# Supplementary Note: Residue Swaps in an Antibody Fv Against a Bacterial HPt Domain

The target is an HPt domain-containing protein from an Alphaproteobacteria bacterium.

Target sequence: MGYDVDVIDLDMLKQVQTLLKERWPELVDGYLESATTYIDNIKNGLVDGDAHVVSSNAHPLKSSSSGIGIVSVGEIAGAIEDGAKGAIENGADMSHLDDLVLLLDDAFQRAVPRLRATVGECASV

Starting antibody Fv, heavy and light chains, each numbered sequentially from its first residue: VH: QVQLQESGPGLVKPSETLSLTCTVSGGSISSSFLSWIRQPPGKGLEWIGYILSDGSANYNPSLKSRVTISVDTSKKQFSLKLSSVTAADTAVYYCARRAVSLDNTRSVIWGQGTMVTVSS VL: QSALTQPASVSGSPGQSITISCTGTSSDIGGSNSISWYQQHPGKAPKFMIYDVSKRASGVSNRFSGSKSGNTASLTISGLQAEDEADYYCSSKGKKREIAFGGGTKLTVL

Predicted starting complex, target first:
């Protein structure tokens, strides 16, 4: 199973942007703020060994990212959620998720400027 | 291909600070654990610590009071400082990079190692 | 500090299978999925062989396999070859993100 840190579904992103029109900048700002919080909470939950914190933050990150076409972040968040659920259900260790959190950060940092550029296009038109 | 190379003085006086730099070529240091490991002559491997590109670090508790690892992302370098050295710190010092590849595999690449002798 | 215990040496003949053990505690082996194995030939840097208990690193022969039972991790080498003669180290990363190495095992191929 491989992850591509650069994948954005441009067709889906354009569809959501078109649907929201002048409200698109608000959605992007809200997404970036929420995603930053979820990622920080996932990191802290892993350090603390708190699988419920990891799962409860990975799930909304997966859903919100996939919903606007940020495929890379959504897929990696889904894998992190699955690992945390394993720890909740059968005591599985979470230390191997450290590698996935590095990929999650990379994917999110790559997505940020691409999303902000779509707001700049909207604002400058 | 990713390659790692240690550099620094091979001889350090007791009570001084051992300082080494690892240069990473042929790849990114993002999504990586950047580690220092040492091996005294004829002995086993001892983990010193690792650092991430954001500067967060974890250290071997037995060395934590004397060790600092730092990273310079623009130069793709990370460094080791070990203070107050004694003869017990004589070892081959390795740097290593653990990374997750796009196909969800893991790689660990080691430098060749550099011998550091602590002697008057 | 946790110490992972490996036999000082093991030996085998070409074509045979051998197993190297790595014993720790519930905190560093039993409860950890972050267990790796490294091969080191004399005068060389270690080579990454096995990660996450049983997954082979890229380019590593399927003659090398890893497993864990209780507080003991194992590296098994089948179809033993002369070039397998080396030192082998296990390592673990526990919940505190502290990494421990085993003491190393010298494999001799007779």
């Amino acid at each position: 199973m491989g992850y591509d840190v650069d994948v954005i579904d441009l067709d889906m992103l354009k569809q959501v942007q078109t649907l929201l029109k002048e409200r698109w900048p608000e959605l992007v700002d809200g997404y970036l703020e929420s995603a930053t919080t979820y990622i920080d909470n996932i990191k802290n939950g892993l350090v603390d060994g708190d699988a419920h914190v990891v799962s409860s933050n990975a799930h909304p990150l997966k859903s919100s990212s996939s919903g606007i076409g940020i495929v890379s972040v959504g897929e990696i968040a889904g894998a992190i959620e699955d690992g945390a659920k394993g720890a909740i259900e059968n005591g599985a260790d979470m230390s191997h998720l450290d590698d996935l959190v590095l990929l999650l950060d990379d994917a999110f940092q790559r997505a940020v400027p691409r999303l902000r550029a779509t707001v700049g296009e909207c604002a400058s038109v | 291909q990713v390659q790692l190379q240690e550099s620094g003085p091979g001889l350090v006086k007791p009570s001084e600070t051992l300082s080494l730099t690892c240069t990473v070529s042929g790849g990114s240091i993002s999504s990586s654990f950047l580690s220092w490991i040492r091996q005294p002559p004829g002995k086993g491997l001892e983990w010193i610590g690792y650092i991430l590109s954001d500067g967060s670090a974890n250290y071997n508790p037995s060395l934590k009071s004397r060790v600092t690892i730092s990273v310079d992302t623009s130069k793709k370098q990370f460094s080791l400082k070990l203070s107050s050295v004694t003869a017990a710190d004589t070892a081959v010092y390795y740097c290593a990079r653990r990374a997750v590849s796009l196909d969800n595999t893991r790689s660990v690449i080691w430098g060749q190692g550099t011998m550091v002798t602590v002697s008057s | 500090q946790s110490a992972l215990t490996q036999p000082a040496s093991v030996s085998g003949s070409p074509g045979q299978s051998i197993t190297i053990s790595c014993t720790g505690t519930s905190s560093d082996i039993g409860g950890s999925n972050s267990i790796s194995w490294y091969q080191q030939h004399p005068g060389k840097a270690p080579k990454f062989m096995i990660y996450d208990v049983s997954k082979r690193a890229s380019g590593v022969s399927n003659r090398f396999s890893g497993s864990k039972s209780g507080n003991t991790a194992s590296l098994t080498i089948s179809g033993l070859q002369a070039e397998d003669e080396a030192d082998y180290y296990c390592s673990s990363k526990g919940k505190k993100r502290e990494i421990a190495f085993g003491g190393g095992t010298k494999l001799t191929v007779l």

The structures and the outcomes described here were all computed; no binding was measured in an assay.

## Light-chain loops CDR-L1 and CDR-L2

The first design combined light Ser34Gly/Asp52Tyr, and it was predicted to impair binding severely relative to the baseline, here the starting antibody. In that baseline, light Ser34 in CDR-L1 hydrogen-bonded to target Ser95, while light Asp52 in CDR-L2 had no lasting contact. Glycine has no side chain with which to keep that bond, which may have contributed. The model found no dependable placement for the altered antibody, however, so the two swaps cannot be judged separately. The baseline stayed as it was.

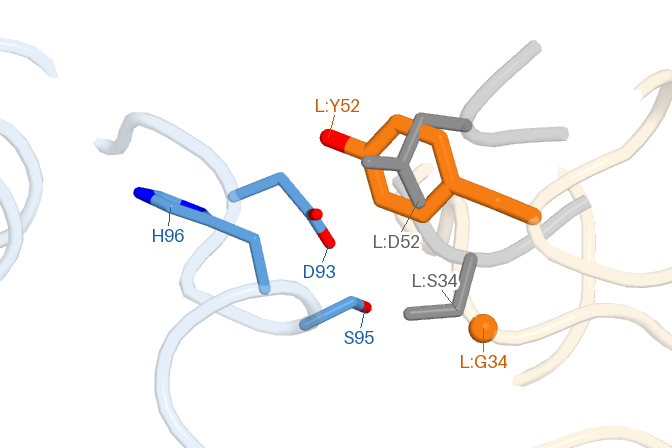
Close-up of light Ser34Gly/Asp52Tyr near target Asp93, Ser95 and His96, with the old side chains in gray, the new ones in orange and the target's residues in blue. Each close-up shows one of several predicted models, with close polar atoms joined by dashes; the text goes by what most predictions agree on, which may be fewer bonds.

## CDR-H3 and its neighbors

Heavy Leu102Glu, in CDR-H3, brought a predicted loss against the same baseline. Heavy Leu102 had rested against target Val5 and shared a backbone-to-backbone hydrogen bond with target Tyr3. That backbone bond survived in the model, but the new glutamate lay close to target Asp4. Two negative charges repel, a likely reason for the loss. Leucine was retained.

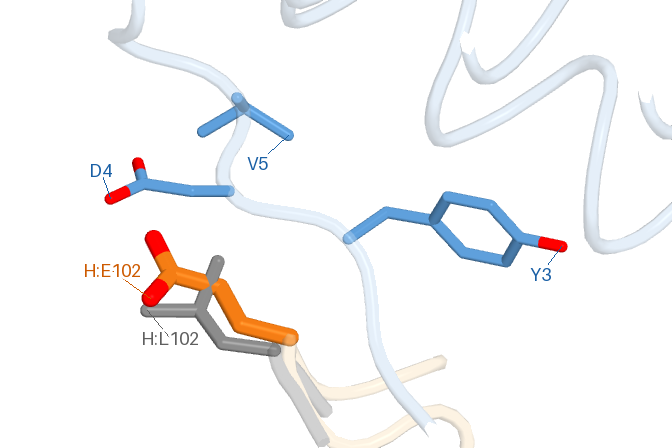
Close-up of heavy Leu102Glu with target Tyr3, Asp4 and Val5.

The next design paired heavy Ser31Asn/Arg106Asn, and the modelled interface deteriorated. Heavy Ser31, in CDR-H1, had hydrogen-bonded to target Asp106; Asn31 made only marginal contact with target Leu102, Leu103 and Asp106. In CDR-H3, heavy Arg106 had formed a salt bridge with target Asp99, and uncharged Asn106 held no lasting contact. Losing a positive charge beside an aspartate plausibly hurt, though the pair does not show how much each swap mattered. Neither was kept.

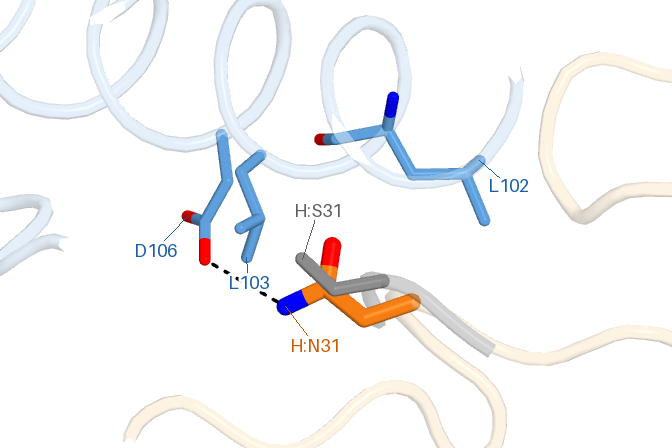
Close-up of heavy Ser31Asn with target Leu102, Leu103 and Asp106.

Heavy Arg98Tyr was then joined with light Arg97Met, for a large predicted loss relative to the baseline. Heavy Arg98, in CDR-H3, had bridged to target Asp99. Light Arg97, in CDR-L3, had bridged to target Asp98 and hydrogen-bonded to the backbone of target Leu46. The design removed two positive charges facing aspartates, which may explain part of the drop, but its placement was too uncertain to read contacts or to divide the blame. Both arginines remained.

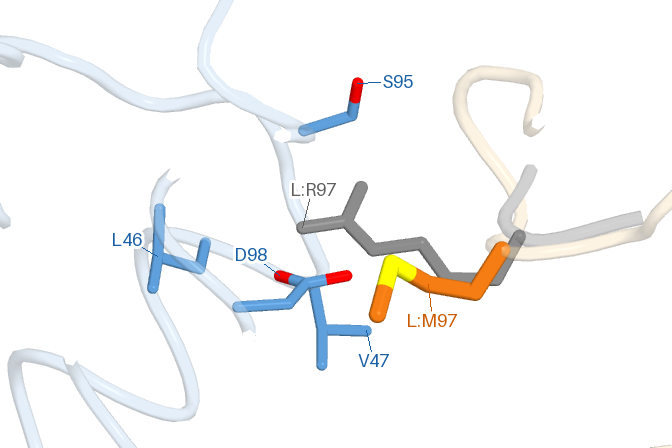
Close-up of light Arg97Met, laid onto the earlier design's pose, with target Leu46, Val47, Ser95 and Asp98.

Tested alone, heavy Arg98Phe was also predicted to impair binding, by a plain margin. The salt bridge from heavy Arg98 to target Asp99 disappeared, and Phe98 established no stable contact in its place. An uncharged aromatic ring cannot replace a positive charge beside an aspartate, so the lost bridge is a reasonable explanation. The baseline again kept Arg98.

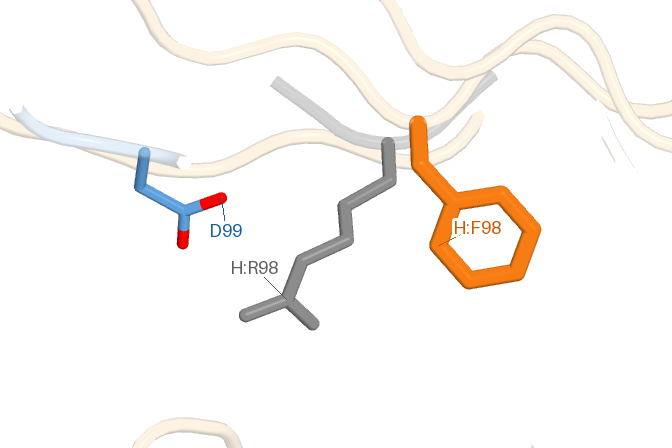
Close-up of heavy Arg98Phe with target Asp99.

Light Ser34Lys, back in CDR-L1, gave a predicted loss as well. The swap exchanged the hydrogen bond between light Ser34 and target Ser95 for contact with target His96 and a new salt bridge to target Asp99. On paper that is a fair trade; in the model it was not. Perhaps the longer lysine fitted this spot less well than the small serine, but the contacts alone do not settle the matter. Serine stayed in the baseline.

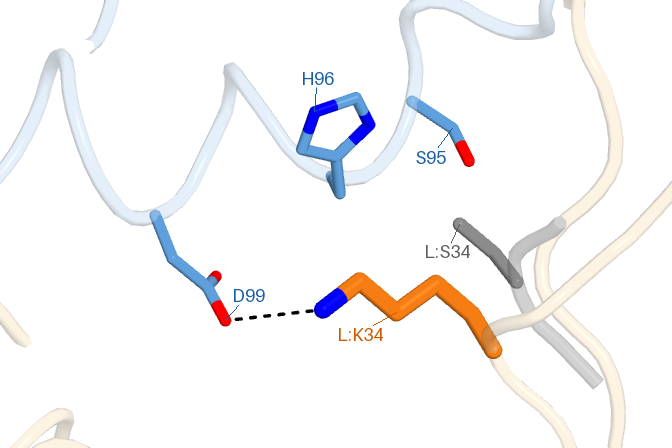
Close-up of light Ser34Lys with target Ser95, His96 and Asp99.

With heavy Val100Thr, in CDR-H3, the predicted loss was large. Heavy Val100 had nestled against target Asp99 and Leu103. Threonine is similar in size but carries a polar hydroxyl, which may suit the greasy side of target Leu103 less well. The model could not place this design reliably, so that reading is tentative. Valine was kept.

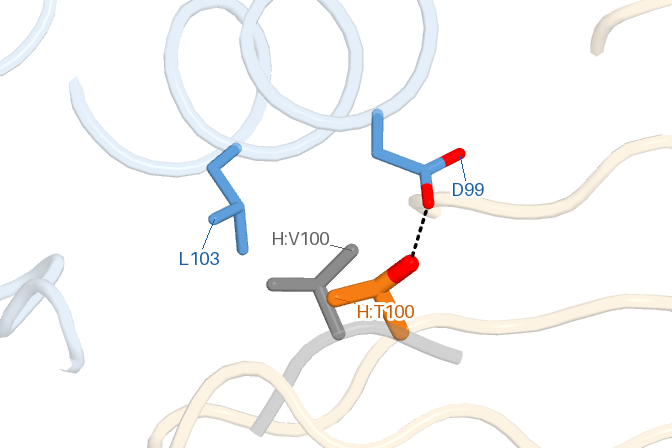
Close-up of heavy Val100Thr with target Asp99 and Leu103.

## CDR-H2 and CDR-H3 together

Heavy Ser56Lys/Leu102Ala was predicted to improve binding by a large margin, and both swaps were carried into a new baseline. Heavy Ser56, in CDR-H2, had made no lasting contact. Lys56 lay against target Asn44 and Val47 and formed a salt bridge with target Asp48. In CDR-H3, Ala102 gave up most of leucine's contact with target Tyr3 and Val5.

The whole antibody also shifted on the target: heavy Ser31 now hydrogen-bonded to target Asp105, and heavy Leu52 moved from target Leu102 to Lys43. The new charge pairing probably helped, but the gain belongs to the pair, since neither swap was tried alone.

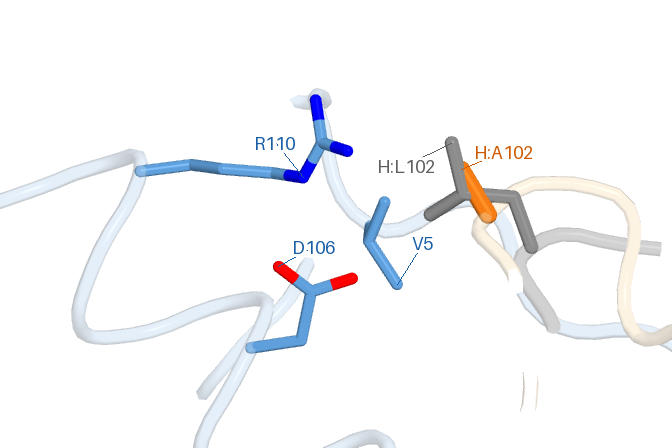
Close-up of heavy Leu102Ala, with the old binder laid onto the new pose, and target Val5, Asp106 and Arg110.

Against this new baseline, heavy Arg98Lys was predicted to impair binding. Lys98 preserved the positive charge and the salt bridge with target Asp99. Elsewhere, heavy Asn104 lost its side-chain hydrogen bond to the backbone of target Tyr3. Charge alone therefore seems not to be enough at this position; arginine's larger charged group may serve better. Arg98 was retained.

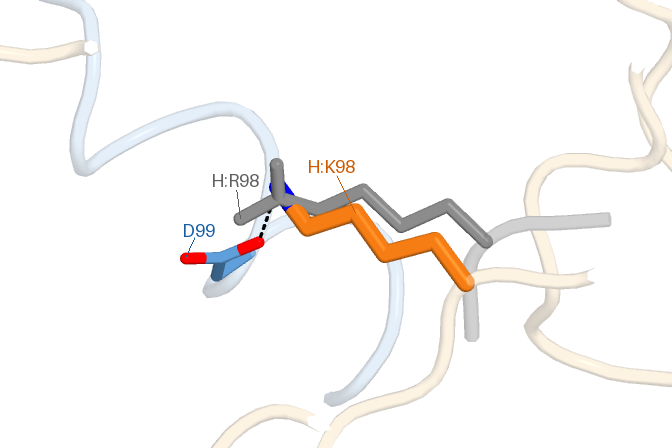
Close-up of heavy Arg98Lys with target Asp99.

## CDR-H1 against the target helix

Heavy Ser31Ala brought a large predicted loss. In the baseline, heavy Ser31 was hydrogen-bonded to target Asp105 through both its backbone and its side chain, and its side chain also bonded to the backbone of target Asp106. Ala31 had none of these bonds and leaned on target Leu102 instead. Removal of the hydroxyl is the likeliest cause, although contacts from heavy Lys56 to target Asn44 and from heavy Asn58 to target Val47 were lost too. The baseline did not change.

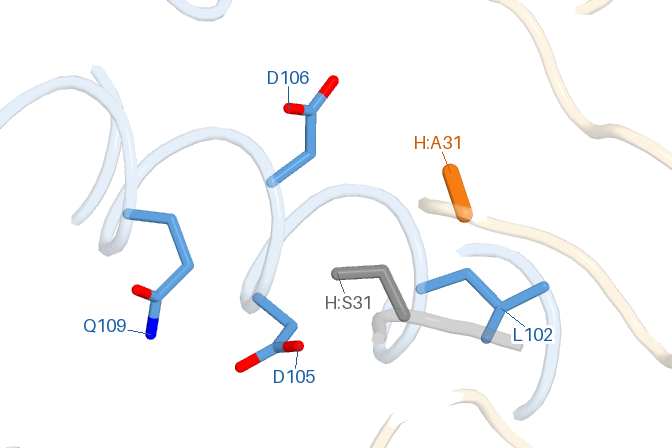
Close-up of heavy Ser31Ala with target Leu102, Asp105, Asp106 and Gln109.

Heavy Ser31Trp tested a large aromatic side chain at the same place, and the modelled interface deteriorated just as markedly. Trp31 lay across target Asp105, Asp106 and Gln109, but serine's hydrogen bonds were gone. Heavy Val100 also lost its contact with target Leu102. Broad contact from a bulky ring apparently did not compensate for the lost polar bonds. Serine was kept.

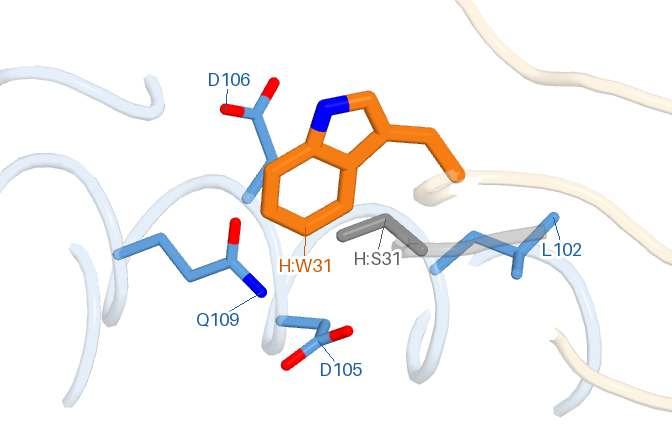
Close-up of heavy Ser31Trp with target Leu102, Asp105, Asp106 and Gln109.

One position along, heavy Ser32Leu also produced a large predicted loss. Heavy Ser32 had only grazed target Leu102, whereas Leu32 reached target Lys43, Asp98, Val101 and Leu102. That extra contact came with losses nearby: heavy Ser31 no longer bonded to target Asp105, and heavy Phe33 left target Leu102. The bulkier side chain may have crowded its neighbors out of place. The swap was dropped.

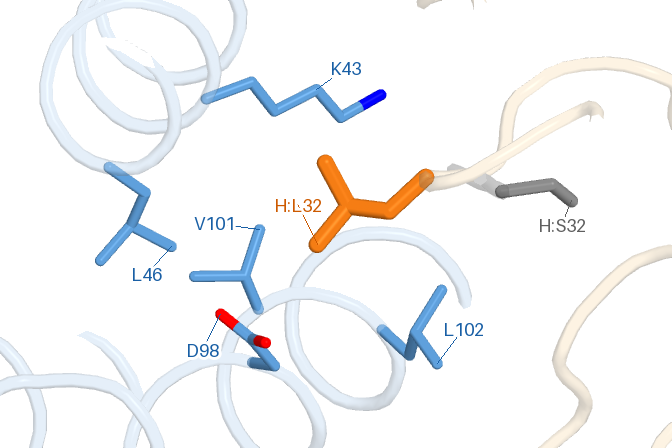
Close-up of heavy Ser32Leu, with the old binder laid onto the new pose, and target Lys43, Leu46, Asp98, Val101 and Leu102.

For heavy Phe33Met, the prediction was a plain loss relative to the baseline. Heavy Phe33 had covered target Asp98 and Leu102, while Met33 made only slight contact with Leu102. The hydrogen bond from heavy Ser31 to target Asp105 was lost as well, despite new bonds from heavy Lys56 and Asn104. Methionine is greasy but lacks the broad, flat ring, which may be what this spot favors. Phenylalanine remained.

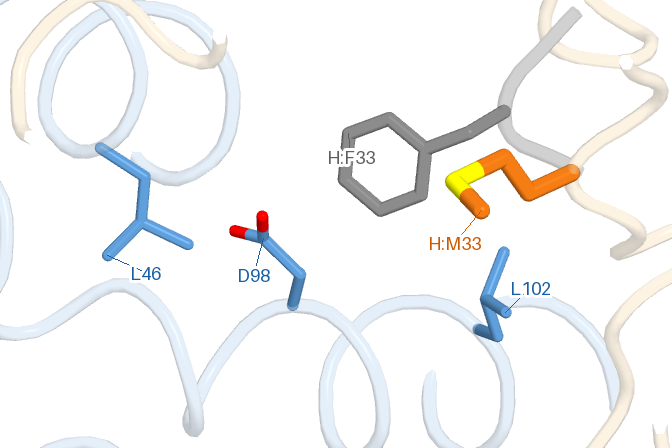
Close-up of heavy Phe33Met with target Leu46, Asp98 and Leu102.

## CDR-L3 and the adjoining light-chain loop

Light Arg97Met, now on its own and in the shifted pose, was predicted to improve binding by a large margin. It joined heavy Lys56 and Ala102 in the baseline. Light Arg97 had bridged to target Asp98 and hydrogen-bonded to the backbone of target Leu46. Met97 gave up both and settled against target Leu46, Val47, Met94 and Ser95. A greasy side chain probably suits this largely nonpolar patch better than a charged one. The same swap had appeared in a losing pair earlier, but with heavy Arg98Tyr and before the antibody shifted.

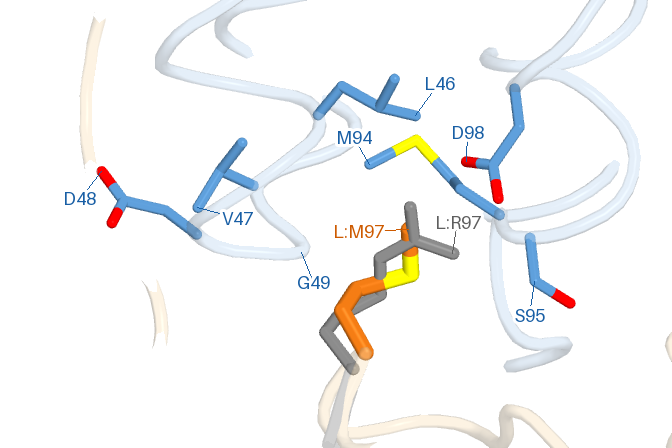
Close-up of light Arg97Met with target Leu46, Val47, Asp48, Gly49, Met94, Ser95 and Asp98.

Light Gly31Lys/Lys95Glu left predicted binding essentially unchanged. Light residue 31, in CDR-L1, stayed at the margin of target Asp93 before and after. In CDR-L3, light Lys95 had hydrogen-bonded to the backbone of target Gly91 and touched Asp93; Glu95 held neither contact. Those contacts may therefore contribute little, although opposing effects of the two swaps could also cancel. The baseline was left alone.

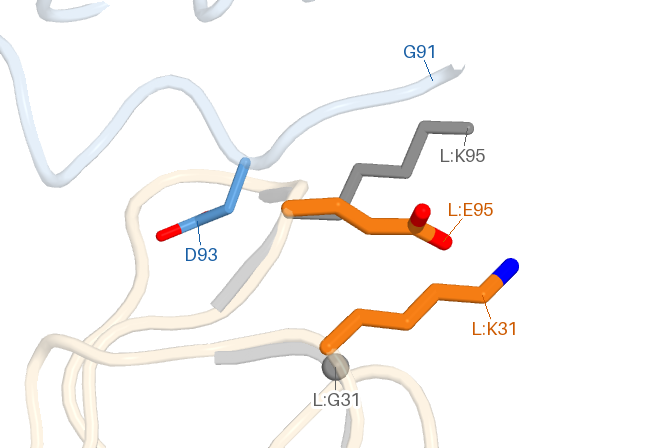
Close-up of light Lys95Glu/Gly31Lys with target Gly91 and Asp93.

## CDR-H1 and CDR-H3 at the target's N-terminus

Heavy Ser31Gly/Asn104Arg was predicted to impair binding. Gly31 kept the backbone hydrogen bond to target Asp105 but lost every side-chain contact. In CDR-H3, heavy Asn104 had touched target Gly2, Tyr3 and Leu103 and bonded to the backbone of Tyr3; Arg104 kept only its contact with Tyr3. The missing serine hydroxyl is a plausible contributor, but the pair leaves the share of each swap open. Neither was adopted.

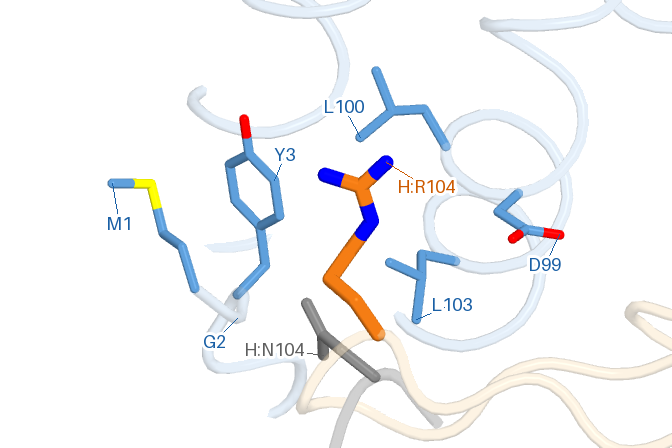
Close-up of heavy Asn104Arg with target Met1, Gly2, Tyr3, Asp99, Leu100 and Leu103.

## The final design

The best design overall was the last baseline, carrying heavy Ser56Lys/Leu102Ala and light Arg97Met, with a large predicted gain over the starting antibody.

Final sequence: VH: QVQLQESGPGLVKPSETLSLTCTVSGGSISSSFLSWIRQPPGKGLEWIGYILSDGKANYNPSLKSRVTISVDTSKKQFSLKLSSVTAADTAVYYCARRAVSADNTRSVIWGQGTMVTVSS VL: QSALTQPASVSGSPGQSITISCTGTSSDIGGSNSISWYQQHPGKAPKFMIYDVSKRASGVSNRFSGSKSGNTASLTISGLQAEDEADYYCSSKGKKMEIAFGGGTKLTVL

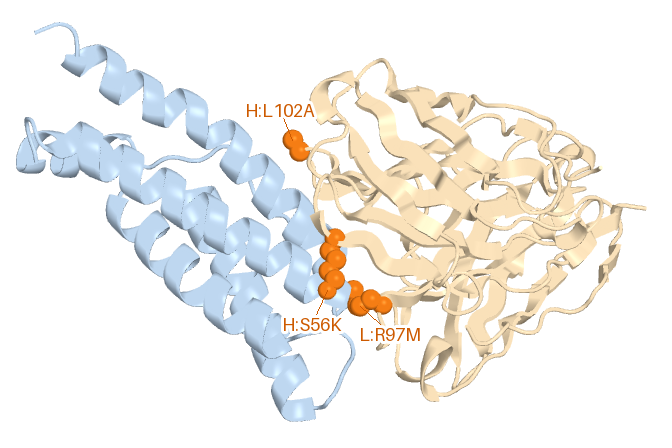
The whole final complex, with the target in pale blue, the binder in pale orange and the side chains that differ from the start as orange spheres.

## What this target wants from a binder

The predictions favor positive charge where the target presents aspartates. Heavy Arg98 faced target Asp98 and Asp99, and neither lysine nor phenylalanine matched it. Heavy Lys56 reached target Asp48, within a pair of swaps that gained together. Heavy Arg106 also bridged to Asp99, but was tested only alongside another change.

Beside target Asp105 and Asp106, they favor a small side chain with a hydroxyl at heavy 31: alanine and tryptophan lost heavily, and asparagine and glycine lost within pairs. Light Ser34, next to target Ser95, was likewise preferred to lysine.

Greasy side chains suit the nonpolar patches: phenylalanine at heavy 33 over target Leu102, valine at heavy 100 near Leu103, and methionine at light 97 against target Leu46, Val47 and Met94, at least in the shifted pose.

The predictions advise against negative charge at heavy 102, near target Asp4, and against bulk at heavy 31 and 32. Light 31 and 95 appeared tolerant, though they were changed only together. More contact did not always mean better predicted binding: heavy Trp31 and Leu32 both touched plenty of the target and still lost.